User: The target is an ArsR family transcriptional regulator from Lactobacillaceae.

Target sequence: MNIKQSTDETAFKQRIFFALSEPGRYTIVRMLYHVGHEMGCNELNQHVEIDKSTMSYHLRTLREIGMITTRTQGRQKFVTLNTGKIESVFPGLLEKL

Starting antibody Fv: VH: EVQLVESGGGLVQPGGSLRLSCAASGFTFTNYHDHWVRQAPGKGLEWVAYIYPVYSLTYYADSVKGRFTISADTSKNTAYLQMNSLRAEDTAVYYCARKDRVGPGSGIPYWGQGTLVTVSS VL: DIQMTQSPSSLSASVGDRVTITCRASQSIDNYLAWYQQKPGKAPKLLIYSASSLQSGVPSRFSGSRSGTDFTLTISSLQPEDFATYYCQQTLSGTLTFGQGTKVEIK

Reply: All structures and binding outcomes discussed here are computed, not measured.

User: With H: and L: marking the binder's heavy and light chains, each numbered sequentially, judge the H:L57V/L:Y32V variant: does binding to the target drop?

Reply: Yes, it is predicted to drop. In CDR-H2, H:Val57 still rests against target His47, but in CDR-L1, L:Val32 loses the tyrosine's contact with target Thr80. L:Leu92 also stops packing against target Glu38. The shorter side chains probably cover less surface, though their effects cannot be separated. The starting design remains the reference.

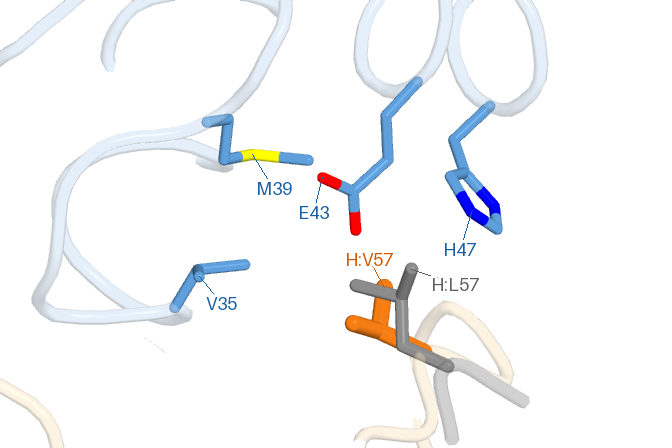
H:L57V near target Met39, Glu43 and His47, with the old side chain gray, the new one orange and target residues blue. These views use one predicted model apiece and draw its polar contacts as dashes; some don't hold up in repeat predictions, and the text doesn't count them.

User: Say what H:Y50I/H:Y52L does to the interaction with the target.

Reply: Nothing notable; the modelled interaction holds. In CDR-H2, H:Ile50 gives up the tyrosine's hydrogen bond and packing with target His37, while position 52 shifts from target His34 to Val35. H:Tyr55 lets go of target Arg30, but it and H:Asn31 now hydrogen-bond to target His34, which may compensate. The reference stays.

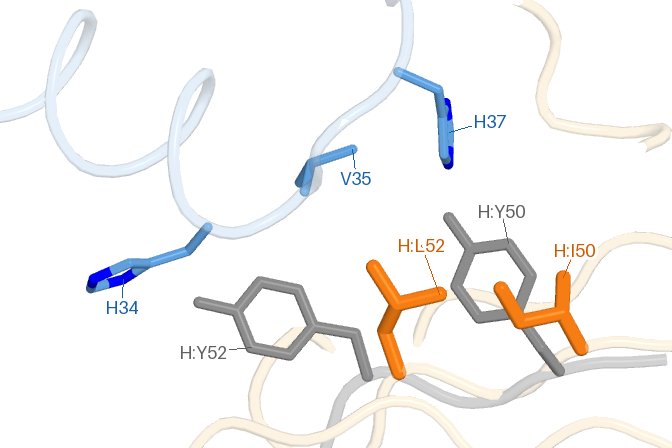
H:Y50I/H:Y52L beside target His34, Val35 and His37.

User: Is H:Y55Q/H:Y59L a neutral change as far as binding goes?

Reply: No, it is predicted to be highly detrimental. In the reference's CDR-H2, H:Tyr55 hydrogen-bonds to target Arg30 and lies against Met31, while H:Tyr59 covers target His37 and Glu43 and hydrogen-bonds to the latter. The variant cannot be placed reliably, so its contacts are unknown. Losing two rings and their hydroxyls is a plausible cause, and neither change is kept.

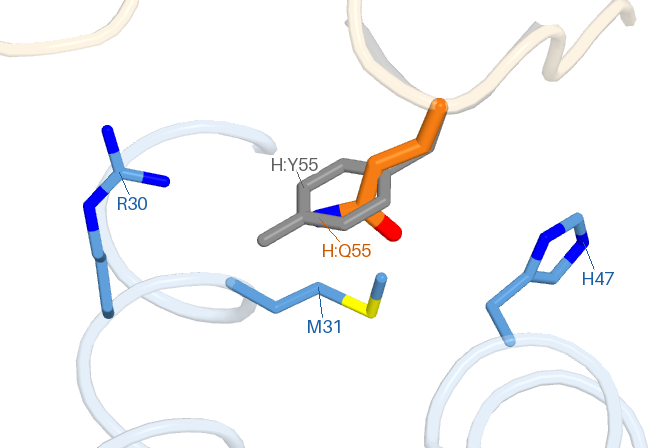
H:Y55Q laid onto the reference pose, near target Arg30, Met31 and His47.

User: How does H:Y50W/H:P104Y change affinity for the target?

Reply: It probably leaves it unchanged. H:Trp50 keeps the packing against target His37 but not the hydrogen bond. In CDR-H3, H:Pro104 meets target Thr83, whereas tyrosine also spreads over Leu32, Tyr33, Gly36, His37, Thr80 and Leu81, bonding to the backbones of His37 and Leu81. Even with that broader footprint the pair brings no predicted gain, so the reference stands.

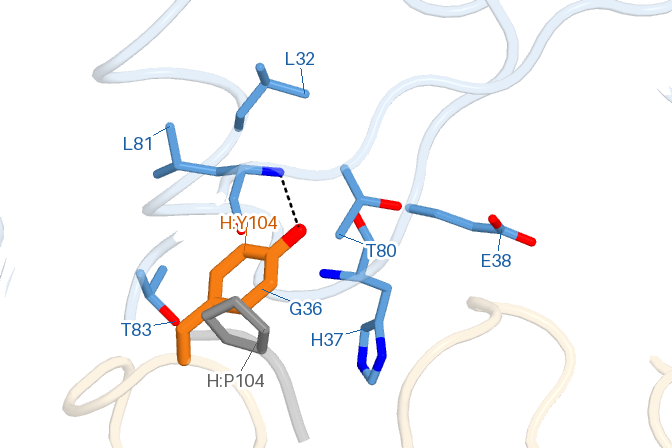
H:P104Y among target Leu32, His37, Leu81 and Thr83.

User: Would H:S106V/L:L96Y be a step backward for this binder?

Reply: No, it is a predicted step forward. In CDR-L3, L:Tyr96 reaches target His37, where leucine has no lasting contact. H:Tyr52 gains a hydrogen bond to target His34, and H:Tyr55 settles against that residue too. Position 106 in CDR-H3 has no stable partner on the target either way. The new ring is the more visible explanation, but it is not tested alone. This variant becomes the reference.

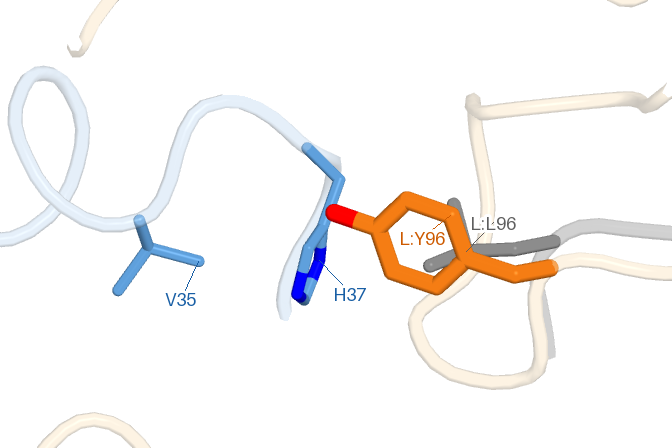
L:L96Y near target Val35 and His37.

User: Judge the H:S56V/H:Y59F variant: does binding drop?

Reply: Yes, predicted binding drops sharply. H:Phe59 still lies against target His37 and Glu43, but has no hydroxyl to donate a hydrogen bond to the glutamate. Nearby in CDR-H2, H:Val56 loses the serine's faint contact with target His47. This suggests the hydroxyl matters, although a branched valine might also strain the loop. The reference is unchanged.

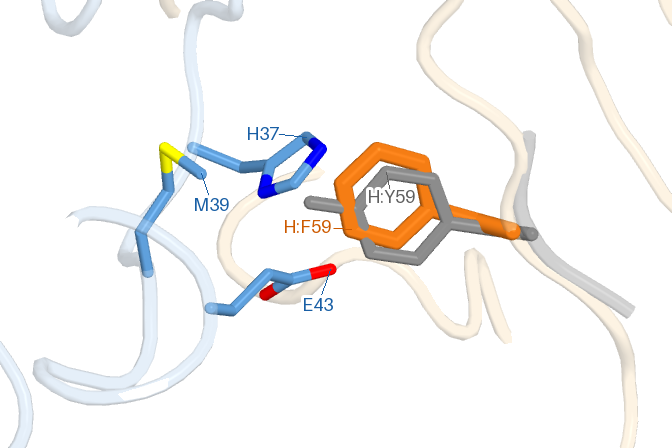
H:Y59F beside target His37, Met39 and Glu43.

User: Say what L:T91D/L:Y96P does to the interaction.

Reply: It loosens the modelled interaction. In CDR-L3, L:Asp91 only grazes target Gly36 and His37, as threonine does, and L:Pro96 loses the ring's contact with His37. A charge at the interface edge or a proline constraining the backbone could also be costly. Neither change carries forward.

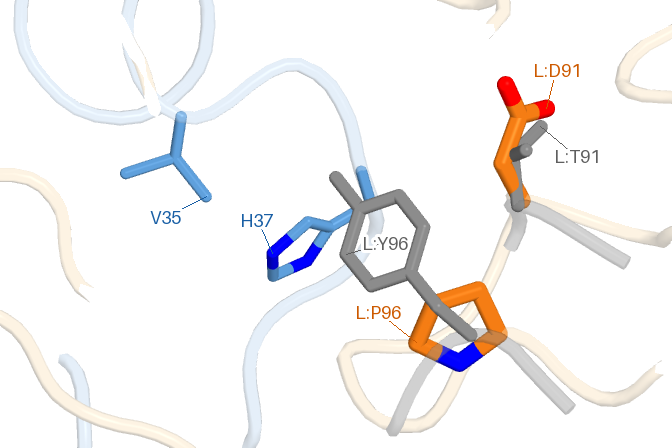
L:T91D/L:Y96P near target Val35 and His37.

User: Is H:Y55A/H:G103H neutral for binding?

Reply: No, it is expected to be detrimental. H:Ala55 still touches target Met31, but loses the hydrogen bond to Arg30 and the packing against His34. In CDR-H3, H:His103 loses the glycine's backbone-to-backbone hydrogen bond with target Tyr33. Tyrosine's reach and glycine's flexibility may both be useful, and the reference keeps them.

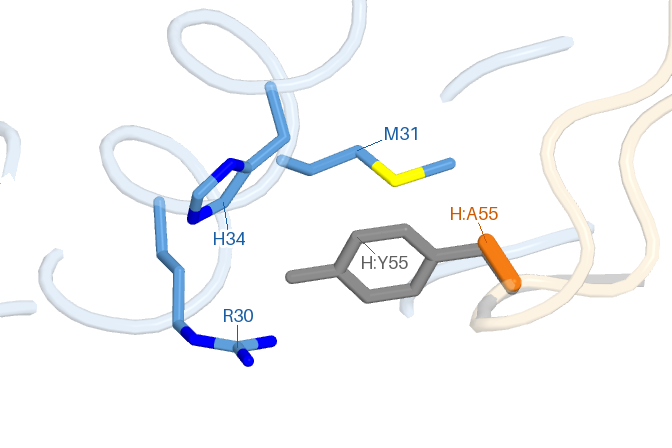
H:Y55A with target Arg30, Met31 and His34.

User: How does H:H33R/H:K99R change affinity?

Reply: It probably raises it. In CDR-H1, H:His33 hydrogen-bonds to the backbone of target His34 and leans on Val35. Arginine keeps both contacts and also bonds to the Val35 backbone, as suits a long side chain with several donors. H:Asn31 and H:Tyr55 gain hydrogen bonds to target His34, while H:Tyr52 loses its own but packs against Val35. In CDR-H3, H:Arg99 only skims the target, like the lysine. Both changes enter the reference.

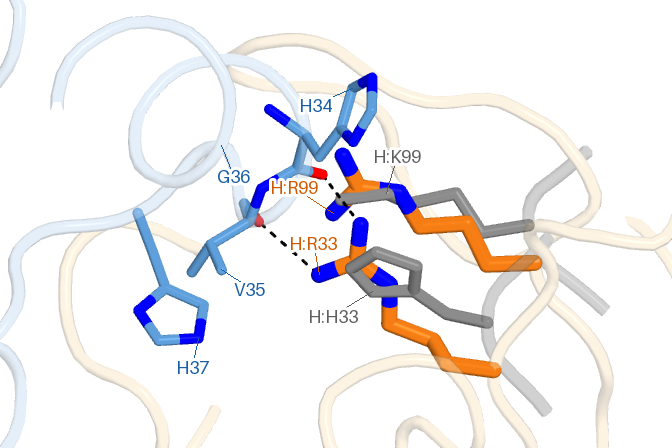
H:H33R/H:K99R along target His34, Val35, Gly36 and His37.

User: Would H:Y52V/L:S93N be a step backward?

Reply: No, the prediction is more like standing still. H:Val52 preserves the packing against target His34 and Val35, and L:Asn93 in CDR-L3 meets target Glu38 more fully than serine. H:Arg33 loses both bonds to the target backbone, perhaps offset by a new one from H:Tyr50 to target Val35. The reference stays.

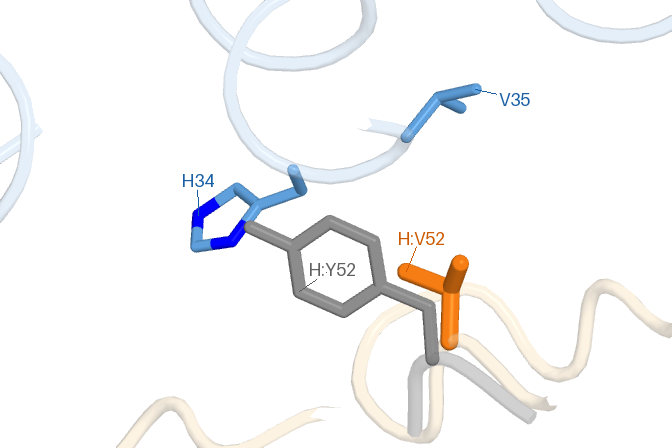
H:Y52V near target His34 and Val35, with the old binder laid onto the new pose.

User: Judge the L:L92I/L:Y96N variant: does binding drop?

Reply: No, it is predicted to hold steady. L:Ile92 in CDR-L3 loses packing against target Glu38 but keeps the hydrogen bond between their backbones. L:Asn96 gives up the contact with target His37, so that ring appears dispensable here, which cautions against crediting it alone for the earlier gain. Neither change is adopted.

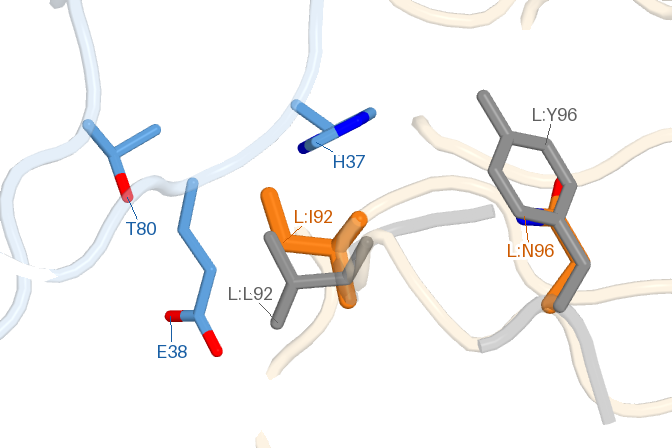
L:L92I/L:Y96N near target His37, Glu38 and Thr80.

User: Say what H:R33W/L:Q27Y does to the interaction.

Reply: Nothing notable; the computed interaction holds. H:Trp33 trades arginine's backbone hydrogen bonds for packing against target His34, while H:Arg99 takes up a bond to that residue's backbone, possibly compensating. In CDR-L1, L:Tyr27 packs and hydrogen-bonds with target Arg71, which glutamine merely brushes. The reference is retained.

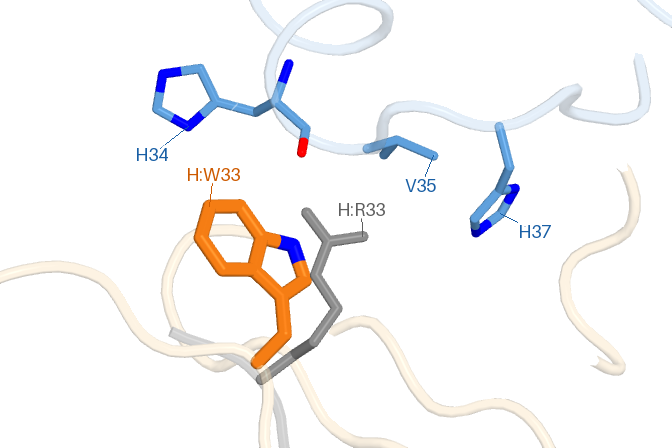
H:R33W beside target His34, Val35 and His37.

User: Is H:R33M/H:Y52V a neutral change?

Reply: No, it is strongly detrimental in the prediction. H:Met33 still touches target Val35, but its side chain cannot donate hydrogen bonds to the backbone there. H:Val52 keeps target His34 and loses Val35. Since the same valine is tolerated alongside H:Arg33, suspicion falls on the methionine or on the combination. The reference stands.

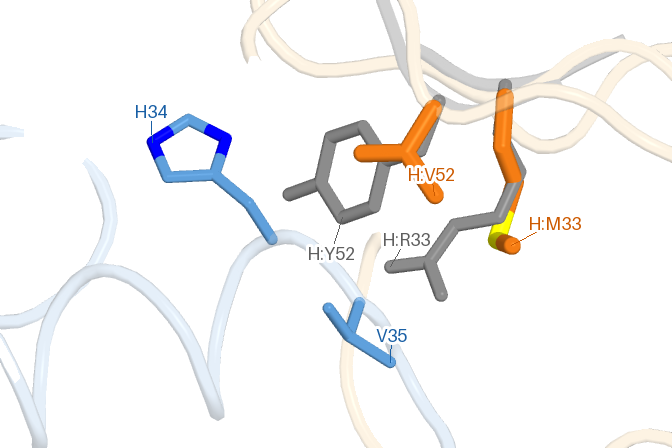
H:R33M/H:Y52V near target His34 and Val35, with the old binder laid onto the new pose.

User: How does H:R33W/L:S53T change affinity?

Reply: It probably leaves it unchanged. Here H:Trp33 both packs against target His34 and hydrogen-bonds to its backbone, as an indole NH can, and H:Arg99 again bonds there too. Position 53 in CDR-L2 makes no lasting contact as serine or threonine. Tryptophan again looks like a workable substitute, but the reference keeps arginine.

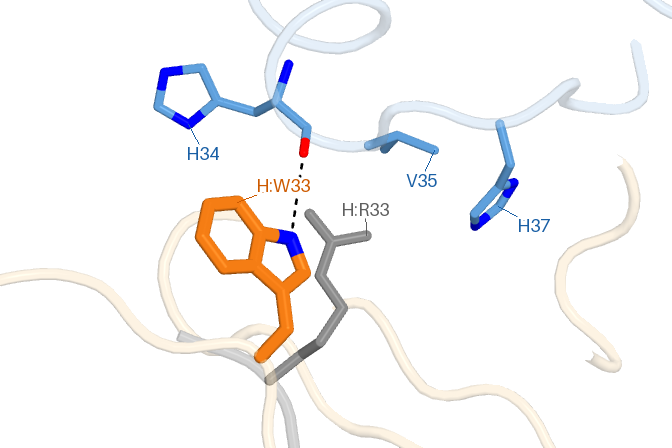
H:R33W with target His34, Val35 and His37.

User: Would L:Q27W/L:G94H be a step backward?

Reply: Yes, predicted binding worsens greatly. L:Trp27 gains packing against target Arg71, and L:His94 in CDR-L3 only grazes target His37, as glycine does. These contacts do not explain the fall. Elsewhere, H:Arg33 and L:Leu92 lose packing with target Val35 and Glu38 respectively, and H:Tyr55 loses its bond to target His34. Replacing the glycine may distort the fit, though that is conjecture. Both changes are discarded.

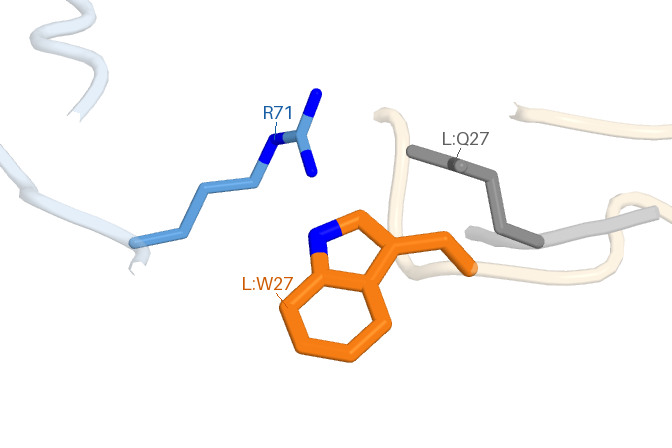
L:Q27W beside target Arg71.

User: Judge the H:R99M/H:V102W variant: does binding drop?

Reply: No, it is predicted to climb. In CDR-H3, H:Trp102 keeps valine's contacts with target Tyr33 and His34 and extends to Glu95. H:Met99 gives up arginine's marginal contacts, H:Arg33 releases target Val35, and H:Asn31 loses its bond to target His34. The broad indole may outweigh those losses, and removing a charge at position 99 might help too. This variant becomes the reference.

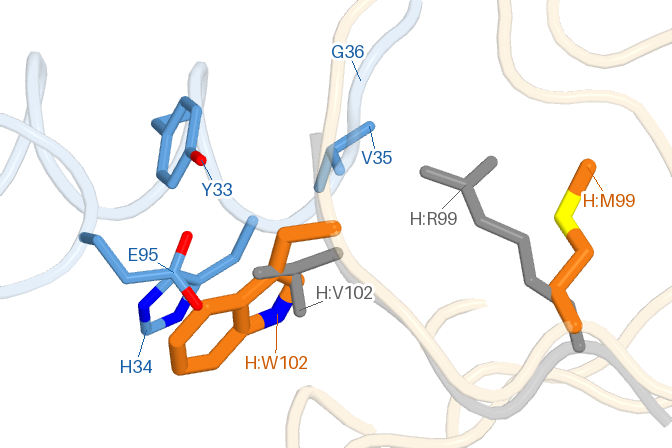
H:R99M/H:V102W near target Tyr33, His34, Val35 and Glu95.

User: Say what H:Y50V/H:L57I does to the interaction.

Reply: It greatly loosens the modelled interaction. H:Val50 loses both the hydrogen bond and the packing with target His37. H:Leu57 by now nestles among target Met31, Met39, Glu43 and His47, whereas isoleucine, which branches closer to the backbone, keeps only His47. H:Trp102 also loses target Glu95. An earlier variant tolerates losing H:Tyr50, so the shape at position 57, or the two losses together, may be responsible. The reference stays.

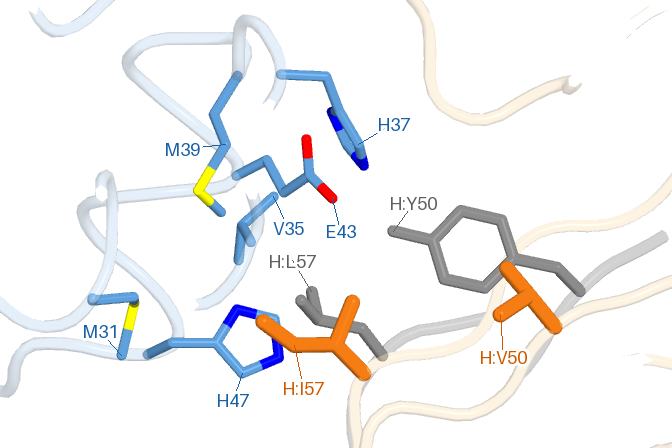
H:Y50V/H:L57I among target Met31, His37, Met39, Glu43 and His47.

User: Which design is best overall?

Reply: It is the one carrying H:H33R/H:K99M/H:V102W/H:S106V/L:L96Y. It is predicted to bind far better than the starting design, and its interface is modelled with confidence.

Its sequence: VH: EVQLVESGGGLVQPGGSLRLSCAASGFTFTNYRDHWVRQAPGKGLEWVAYIYPVYSLTYYADSVKGRFTISADTSKNTAYLQMNSLRAEDTAVYYCARMDRWGPGVGIPYWGQGTLVTVSS VL: DIQMTQSPSSLSASVGDRVTITCRASQSIDNYLAWYQQKPGKAPKLLIYSASSLQSGVPSRFSGSRSGTDFTLTISSLQPEDFATYYCQQTLSGTYTFGQGTKVEIK

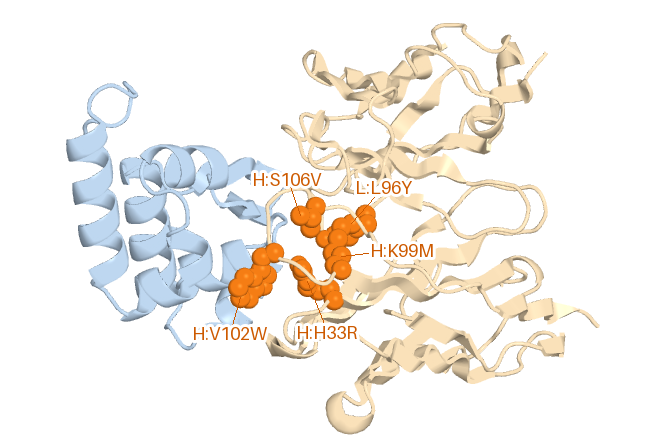
The final complex, with the target pale blue, the binder pale orange and side chains that differ from the start as orange spheres.

User: What does this target want from a binder?

Reply: The predictions favor surrounding the target's stretch from Tyr33 to Glu38 with aromatic rings and hydrogen bonds to its backbone. Because the changes come in pairs, each preference is an inference.

Around target His34, they favor a long or bulky hydrogen-bond donor such as H:Arg33, with tryptophan tolerated, along with the broad ring of H:Trp102 paired with H:Met99. In CDR-H2, they favor H:Tyr55 against target Met31 and His34, H:Leu57 among target Met31, Met39 and His47, and H:Tyr59 with its hydroxyl on target Glu43. H:Tyr50 and L:Tyr96 both meet target His37, though each can be replaced in some setting, as can H:Tyr52. The light chain adds L:Tyr32 against target Thr80 and a backbone bond from L:Leu92 to target Glu38.

They disfavor variants that shrink H:Tyr55 or L:Tyr32, remove the hydroxyl of H:Tyr59, swap H:Leu57 for valine or isoleucine, or put histidine in place of H:Gly103 or L:Gly94. The pairs H:R33M/H:Y52V and L:T91D/L:Y96P also fare poorly. Extra contact is no guarantee, since variants with larger rings at heavy-chain position 104 or light-chain position 27 bring no predicted gain.